Client: My target is the mite allergen Blo t 5: MKFAIVLIACFAASVLAQEHKPKKDDFRNEFDHLLIEQANHAIEKGEHQLLYLQHQLDELNENKSKELQEKIIRELDVVCAMIEGAQGALERELKRTDLNILERFNYEEAQTLSKILLKDLKETEQKVKDIQTQ

My starting nanobody is: EVQLLESGGGLVQPGGSLRLSCAASGFFLIYHAMSWVRQAPGKGPEWVSGISAARGNTYYADSVKGRFTISRDNSKNTLYLQMNSLRAEDTAVYYCARLRGYPPGGDIDYRGQGTLVTVSS

This is the structural model for those sequences.
């Protein structure tokens, strides 16, 4: 194995759990686990799009291609829609009165991440829209 | 591609201080829980400190609490560990690690190559 990642991960998870940090196994049923996984997926896609966009912006600023500009905007719209869908689901779940402390922590963290990421994506989309193209 | 590069280790006398840095690339720190893990010569890895993703809540092992401070600078995409009042038992290779999942589950998915801290008179 190229990394001792499994051993370090088991040790780190065990010590973190001693300070009551939440884990995937803290969820009481499969629907709650699936929901947080879908939110994490949307967030991961959004982060990946921001990273990829850094390279696309260099190309767009050089070439001023309207086709590339429109492609970037469509890709950002799709990812923003995914994150907005996850936010709606998280908002509904956070209204529950039966969440335990760990469940509430997990949903609140995902909600916070999605808000920050969506703001960054929309700000970047506006910068893309403001570029003069041919 | 995810990369983590630790720096700032070295030789220091007991009671001294060091600041470790971990430069991250291929991801944005703000979206991920991070931790420092250390491994002393001939021993297994020991979790040292962690910081949650966006909220930035900080956590410490009892052995370093009050002496070490984890922090991050999102504009530089860099994680830090300020180590004060160093002791001989703090001698180890220190690793920066990214944690998988939301909220941080504790599974390490990436770590750096490490930086050696030696505390000796």
């Amino acid at each position: 194995m190229k990394f001792a990642i499994v051993l370090i991960a088991c040790f780190a998870a065990s010590v973190l759990a001693q300070e009551h940090k939440p884990k995937k196994d803290d969820f009481r049923n499969e629907f709650d686990h699936l929901l947080i996984e879908q939110a994490n997926h949307a967030i991961e896609k959004g982060e990946h799009q921001l990273l990829y966009l850094q390279h696309q912006l260099d190309e767009l600023n050089e070439n001023k291609s309207k086709e590339l500009q429109e492609k970037i905007i469509r890709e950002l719209d799709v990812v923003c829609a995914m994150i907005e869908g996850a936010q709606g689901a998280l908002e509904r779940e956070l209204k529950r009165t039966d969440l335990n402390i760990l469940e509430r922590f997990n949903y609140e963290e995902a909600q916070t991440l999605s808000k920050i990421l969506l703001k960054d994506l929309k700000e970047t989309e506006q910068k893309v829209k403001d570029i003069q193209t041919q | 591609e995810v990369q983590l590069l630790e720096s700032g280790g070295g030789l220091v006398q007991p009671g001294g201080s060091l600041r470790l840095s971990c430069a991250a690339s291929g991801f944005f720190l703000i979206y991920h829980a991070m931790s420092w893990v250390r491994q002393a010569p001939g021993k297994g890895p020991e979790w040292v400190s962690g910081i949650s993703a966006a909220r930035g809540n900080t956590y410490y092992a009892d052995s370093v609490k009050g002496r070490f401070t984890i922090s991050r600078d999102n504009s530089k995409n860099t994680l830090y560990l300020q180590m004060n009042s160093l002791r001989a038992e703090d001698t180890a290779v220190y690793y920066c690690a990214r944690l998988r999942g939301y909220p941080p589950g504790g599974d390490i998915d990436y770590r750096g190559q490490g930086t050696l801290v030696t505390v000796s008179s």

How does it sit?

Consultant: Structures and outcomes here are all computed predictions, not measurements. Numbering runs sequentially along each chain, without an antibody scheme.

In CDR1, F28, I30 and Y31 cover hydrophobic helix residues, while Y31 and H32 hydrogen-bond to target D120 and E47, respectively. CDR2 meets target L113, E108 and E109. CDR3 rests Y102 against target N40, I43 and L113, and framework W47 touches target F11, V15 and L16.

Client: What about A54->L + D107->F? Binder A54 touches target L113; D107 has no stable partner.

Consultant: The predicted effect is strongly negative, with no reliable placement. Leucine may crowd the helix, though the edits aren't separated.

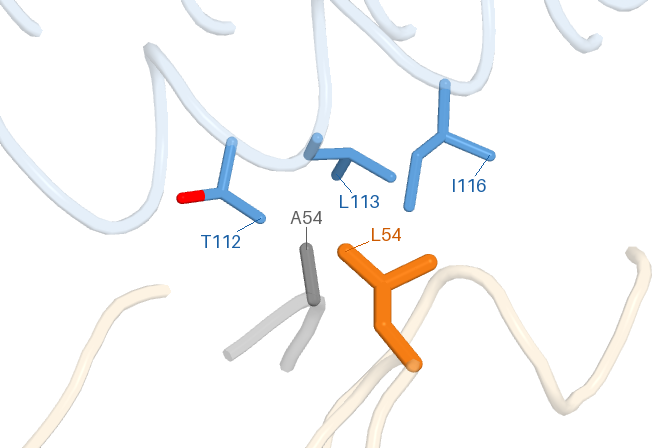
A54->L near target T112, L113 and I116, with the old side chain gray, the new orange and target residues blue. These views use one predicted model apiece and draw its polar contacts as dashes; the text counts only contacts that most of the models share.

Client: And F28->R + S52->A + Y59->N? F28 lies against target L50 and L51, its backbone bonding to E47. S52 and Y59 graze target E109 and F105, respectively.

Consultant: This variant is much less likely to bind, by the model, and its position is uncertain. A charged arginine probably suits that leucine patch poorly.

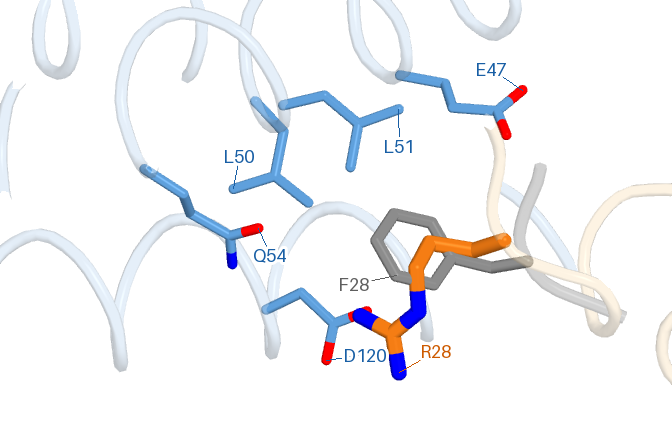
F28->R beside target E47, L50 and L51.

Client: What of I30->Y + G106->A? I30 contacts target I116, and G106 brushes target A13.

Consultant: The pair is expected to hurt badly. No dependable pose emerges; either larger side chain might lack room.

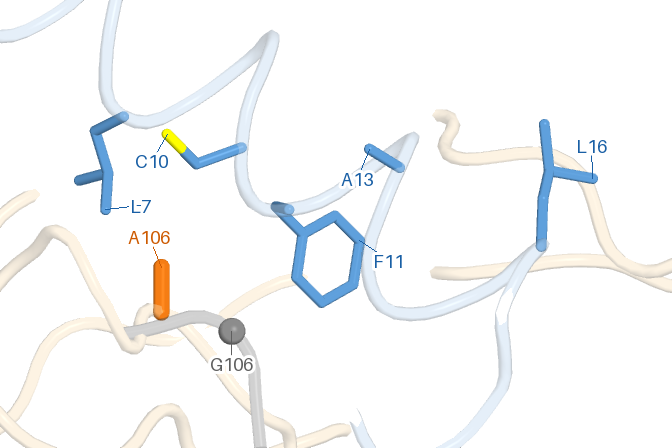
G106->A near target F11, A13 and L16.

Client: How about F27->H + G101->Q + P103->H? F27 skims target E47 and L51, G101 skims target N40, and P103 meets target P22, N106 and E109.

Consultant: The modelled interface deteriorates sharply, leaving no clear arrangement. Replacing both glycine and proline may reshape CDR3.

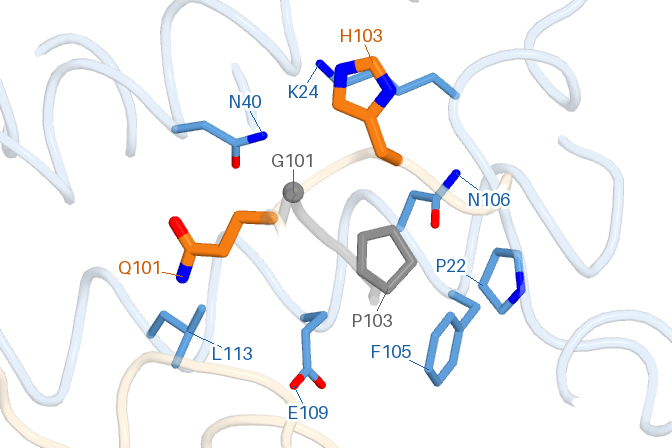
P103->H + G101->Q overlaid on the earlier pose, near target P22, N40 and N106.

Client: And N57->I + P103->L + G105->D? N57 lacks a regular partner, P103 has those same contacts, and G105 grazes target P22.

Consultant: The modelled interface improves, making this the running best. In a shifted pose, I57 and L103 reach target F105, while L103 and D105 meet target F11. Binder A54 and R55 gain hydrogen bonds, though Y102 leaves target I43. Covering the phenylalanines plausibly helps, but no single edit can claim the gain.

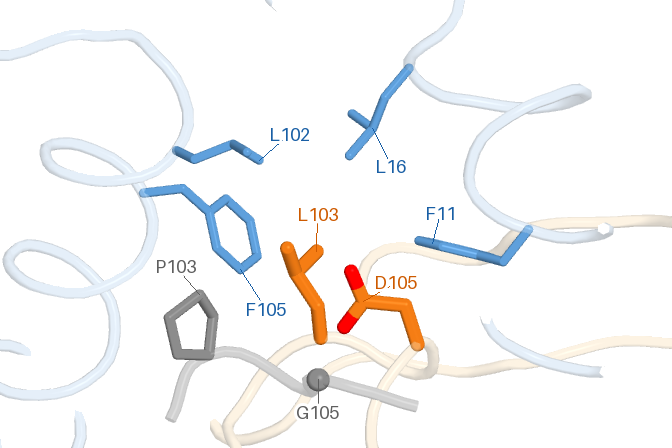
P103->L + G105->D near target F11 and F105, with the old binder overlaid on the new pose.

Client: From there, R55->G + L103->E + D107->F? R55 salt-bridges target E108 and E109 and bonds to the target's F105 backbone. L103 covers both phenylalanines; D107 remains unengaged.

Consultant: The predicted effect is negative. G55 and F107 hold no contacts, E103 hydrogen-bonds to target N106, and I57 leaves target F105. Uncovering that ring may be the cost.

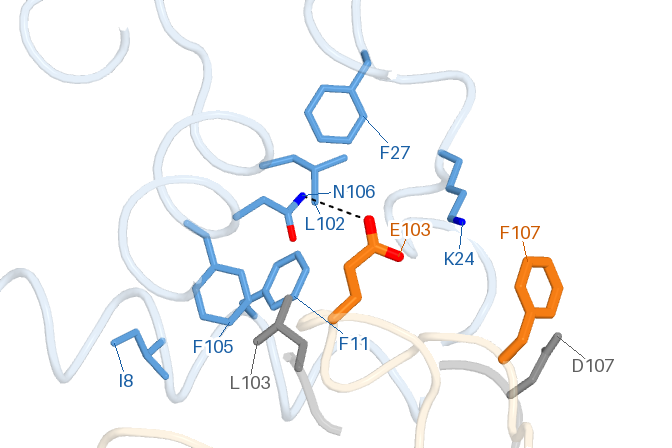
L103->E + D107->F near target F11, F105 and N106.

Client: What about F27->Y + Y31->N + A54->K? F27 still skims the surface. Y31 touches target E47, L113 and L117 and bonds to D120. A54 meets target T112 and L113, its backbone bonding to E109.

Consultant: By the model, binding is far less likely, with no trustworthy pose. Asparagine probably cannot match tyrosine's reach, and lysine may crowd the helix.

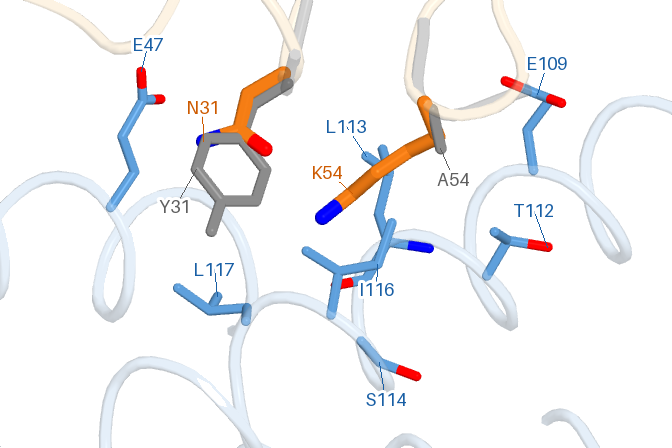
Y31->N + A54->K overlaid on the earlier pose, near target E47, L113 and L117.

Client: And I30->V + Y31->W + D105->T? I30 touches target I116, Y31 bonds to target D120, and D105 meets target F11.

Consultant: These are expected to hurt greatly, and the binder finds no convincing seat. Tryptophan is bulkier and lacks tyrosine's hydroxyl, which may matter.

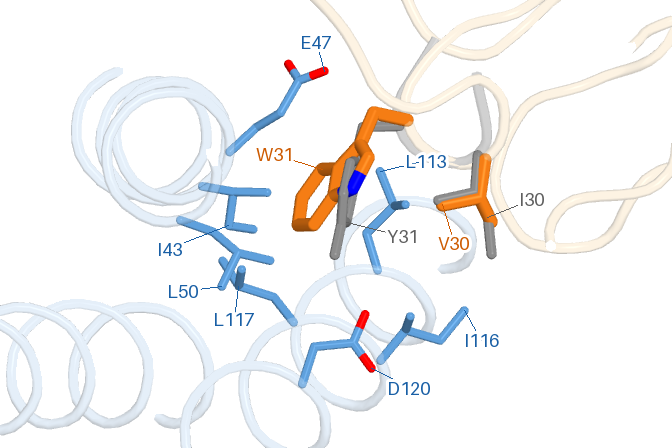
Y31->W + I30->V near target I116, L117 and D120.

Client: How does L29->I + R55->G + Y102->F fare? L29 has no lasting contact, and R55 holds its salt bridges. Y102 bonds to target N40 and touches E109, A110 and L113.

Consultant: The predicted effect is neutral, so the running best stays. I29 remains unengaged, G55 only brushes target E109, and F102 trades its hydrogen bond for contact with target I36 and I43. Extra packing might offset the lost polar interactions.

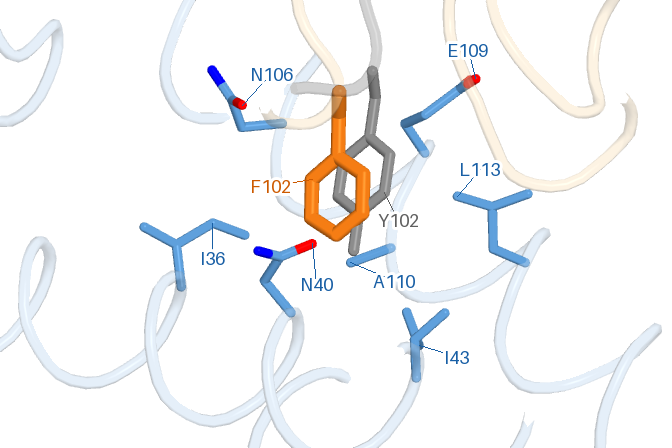
Y102->F among target I36, N40, I43 and L113.

Client: With those same contacts at stake, what about R55->K + Y102->N?

Consultant: The modelled interface deteriorates. K55 keeps a salt bridge only to target E108, and N102 touches just target E109. Losing the ring probably leaves the space between helices underfilled.

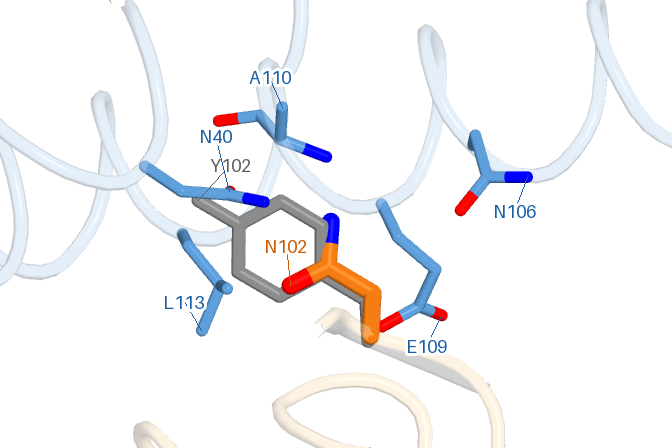
Y102->N near target N40, E109 and L113, with the old binder overlaid on the new pose.

Client: And I30->P + S35->N + D105->T? I30 meets target I116, S35 has no steady partner, and D105 meets target F11.

Consultant: This variant is less likely to bind, by the model. P30 merely grazes target L113, N35 stays unengaged, and T105 keeps target F11. R55 and I57 lose target F105, despite gains elsewhere. Proline may sacrifice useful packing and distort CDR1.

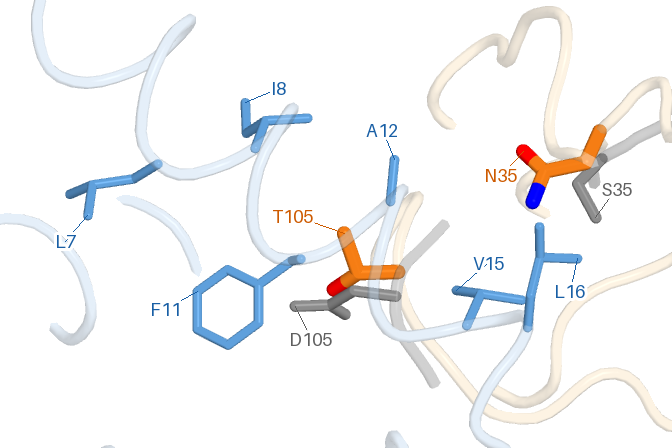
D105->T + S35->N near target F11, V15 and L16.

Client: What of S52->A + Y102->F? S52 lightly touches target F105 and E109; Y102 bonds to target N40.

Consultant: Little change is expected, and neither edit is kept. A52 brushes target F105, and F102 retains the ring's packing without the hydrogen bond. Binder A54 and R55 also lose hydrogen bonds. The tyrosine hydroxyl looks dispensable.

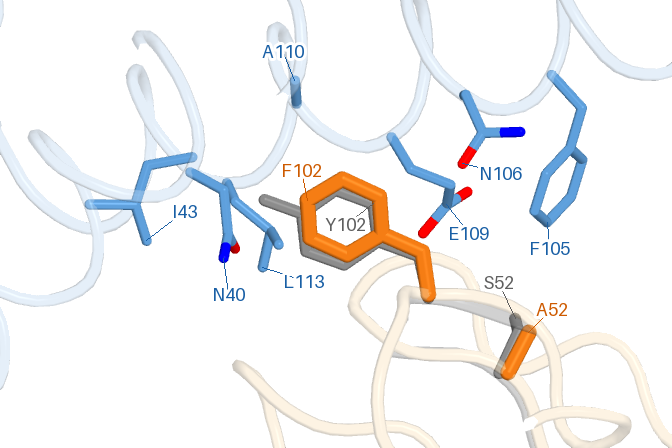
Y102->F + S52->A near target N40, F105 and E109.

Client: How about F28->M + Y31->H + A54->S? F28 covers target L50 and L51, Y31 spans target E47 to D120, and A54 meets target T112 and L113.

Consultant: The predicted effect is heavily negative, without a settled pose. Replacing Y31 is a recurring suspect, though never isolated.

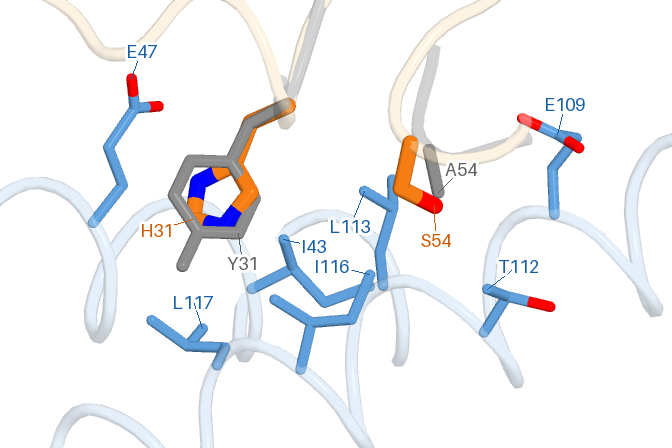
Y31->H + A54->S overlaid on the earlier pose, near target E47, T112 and L117.

Client: And I30->F + Y31->W, where the old residues contact target I116, L117 and D120, among others?

Consultant: The modelled interface deteriorates severely, and placement becomes unreliable. Adjacent enlarged side chains may not fit against this helix.

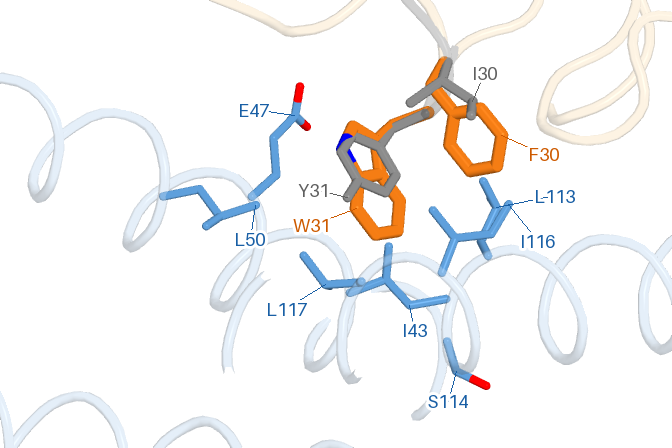
Y31->W + I30->F overlaid on the earlier pose, near target L113, I116 and L117.

Client: What about F27->M + F28->M + D105->Y? F27 skims target E47 and L51, F28 covers the leucine patch, and D105 touches target F11.

Consultant: The combination is expected to help and becomes the running best. M27 stays peripheral, M28 keeps the leucines and backbone bond while adding packing against target E47, and Y105 grazes target L102. As the pose shifts, Y31 gains target L50 and R55 loses packing against target F105. These modest changes don't clearly explain the gain.

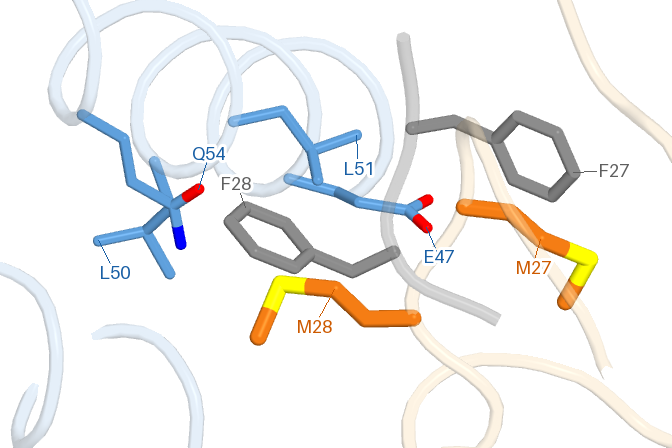
F28->M + F27->M beside target E47, L50 and L51.

Client: On that background, R55->G + Y102->F? R55 pairs with target E108 and E109; Y102 sits between target I36 and L113, bonding to N40.

Consultant: It is about as likely to bind, by the model, so the running best stands. G55 loses the salt bridges, while F102 adds target A39 and I43. Again, gains and losses may cancel.

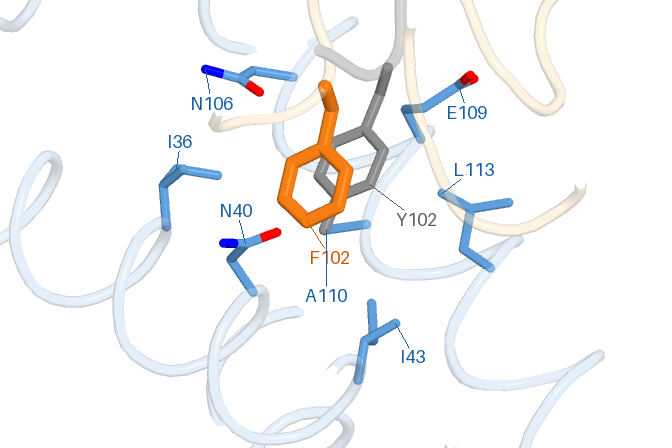
Y102->F near target I36, I43 and A110.

Client: And S35->L + S52->Y + I57->Y? S35 is unengaged, while S52 and I57 now only brush target F105, with S52 also near target E109.

Consultant: That is expected to hurt substantially, with no credible pose. The tyrosines may overcrowd CDR2, or leucine may disturb the nanobody's own packing.

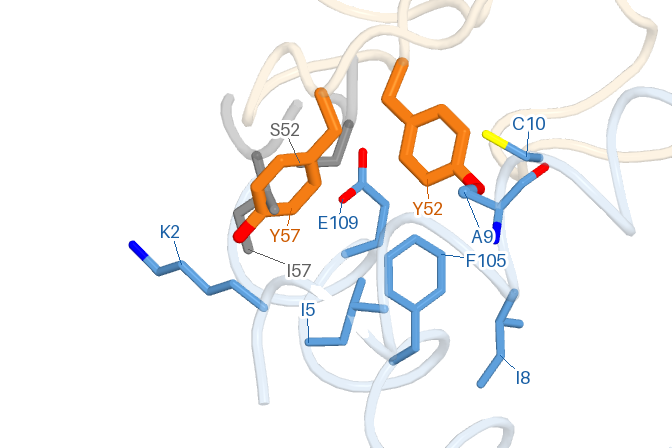
S52->Y + I57->Y near target I5, F105 and E109.

Client: What about M28->F + Y102->F? M28 contacts target E47, L50 and L51; Y102 still bonds to target N40.

Consultant: The predicted effect is positive, giving a new running best. F28 holds the leucines and backbone bond, and F102 gains target I43 while losing its hydrogen bond. With the pose adjusted, S52 bonds to target E109, and Y59 and P104 meet target F105. Better hydrophobic packing is plausible, but the credit belongs to the pair.

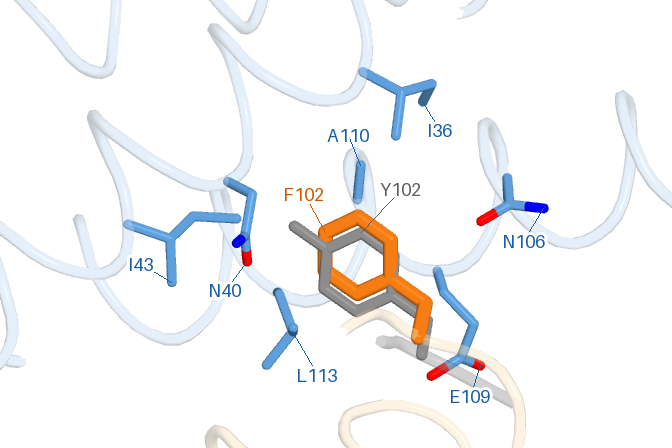
Y102->F among target I36, N40, I43 and L113.

Client: Which design is best overall?

Consultant: That one, carrying F27->M + N57->I + Y102->F + P103->L + G105->Y relative to the start. By the model, it is far more likely to bind, and its interface is confidently placed.

Its sequence is: EVQLLESGGGLVQPGGSLRLSCAASGMFLIYHAMSWVRQAPGKGPEWVSGISAARGITYYADSVKGRFTISRDNSKNTLYLQMNSLRAEDTAVYYCARLRGFLPYGDIDYRGQGTLVTVSS

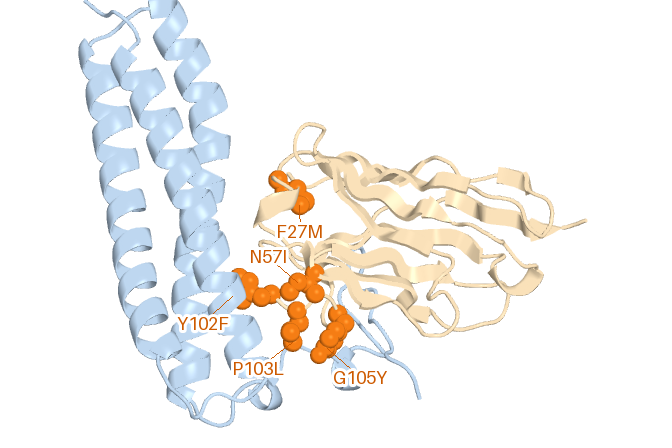
The final complex, with the target pale blue, the binder pale orange and side chains differing from the start as orange spheres.

Client: What does this target want from a binder?

Consultant: The predictions favor hydrophobic coverage of its helices, with polar partners for their acidic residues. In CDR1, that means phenylalanine or methionine at 28 against target L50 and L51, isoleucine at 30 against target I116, and Y31 and H32 bonding to target D120 and E47.

In CDR2, they favor small residues at 52 to 54, close to target E109 and L113. Binder R55 complements the glutamates, although glycine is tolerated alongside Y102->F. In CDR3, they favor an aromatic ring at 102 between target I36 and L113, hydroxyl optional, and nonpolar L103 and P104 joining CDR2's Y59 around target F105.

Since the edits come in groups, individual preferences remain inferences. Still, the predictions argue against replacing binder Y31, adding bulk at 30, 52 or 54, placing charge at 28 or 103, and removing the ring at 102.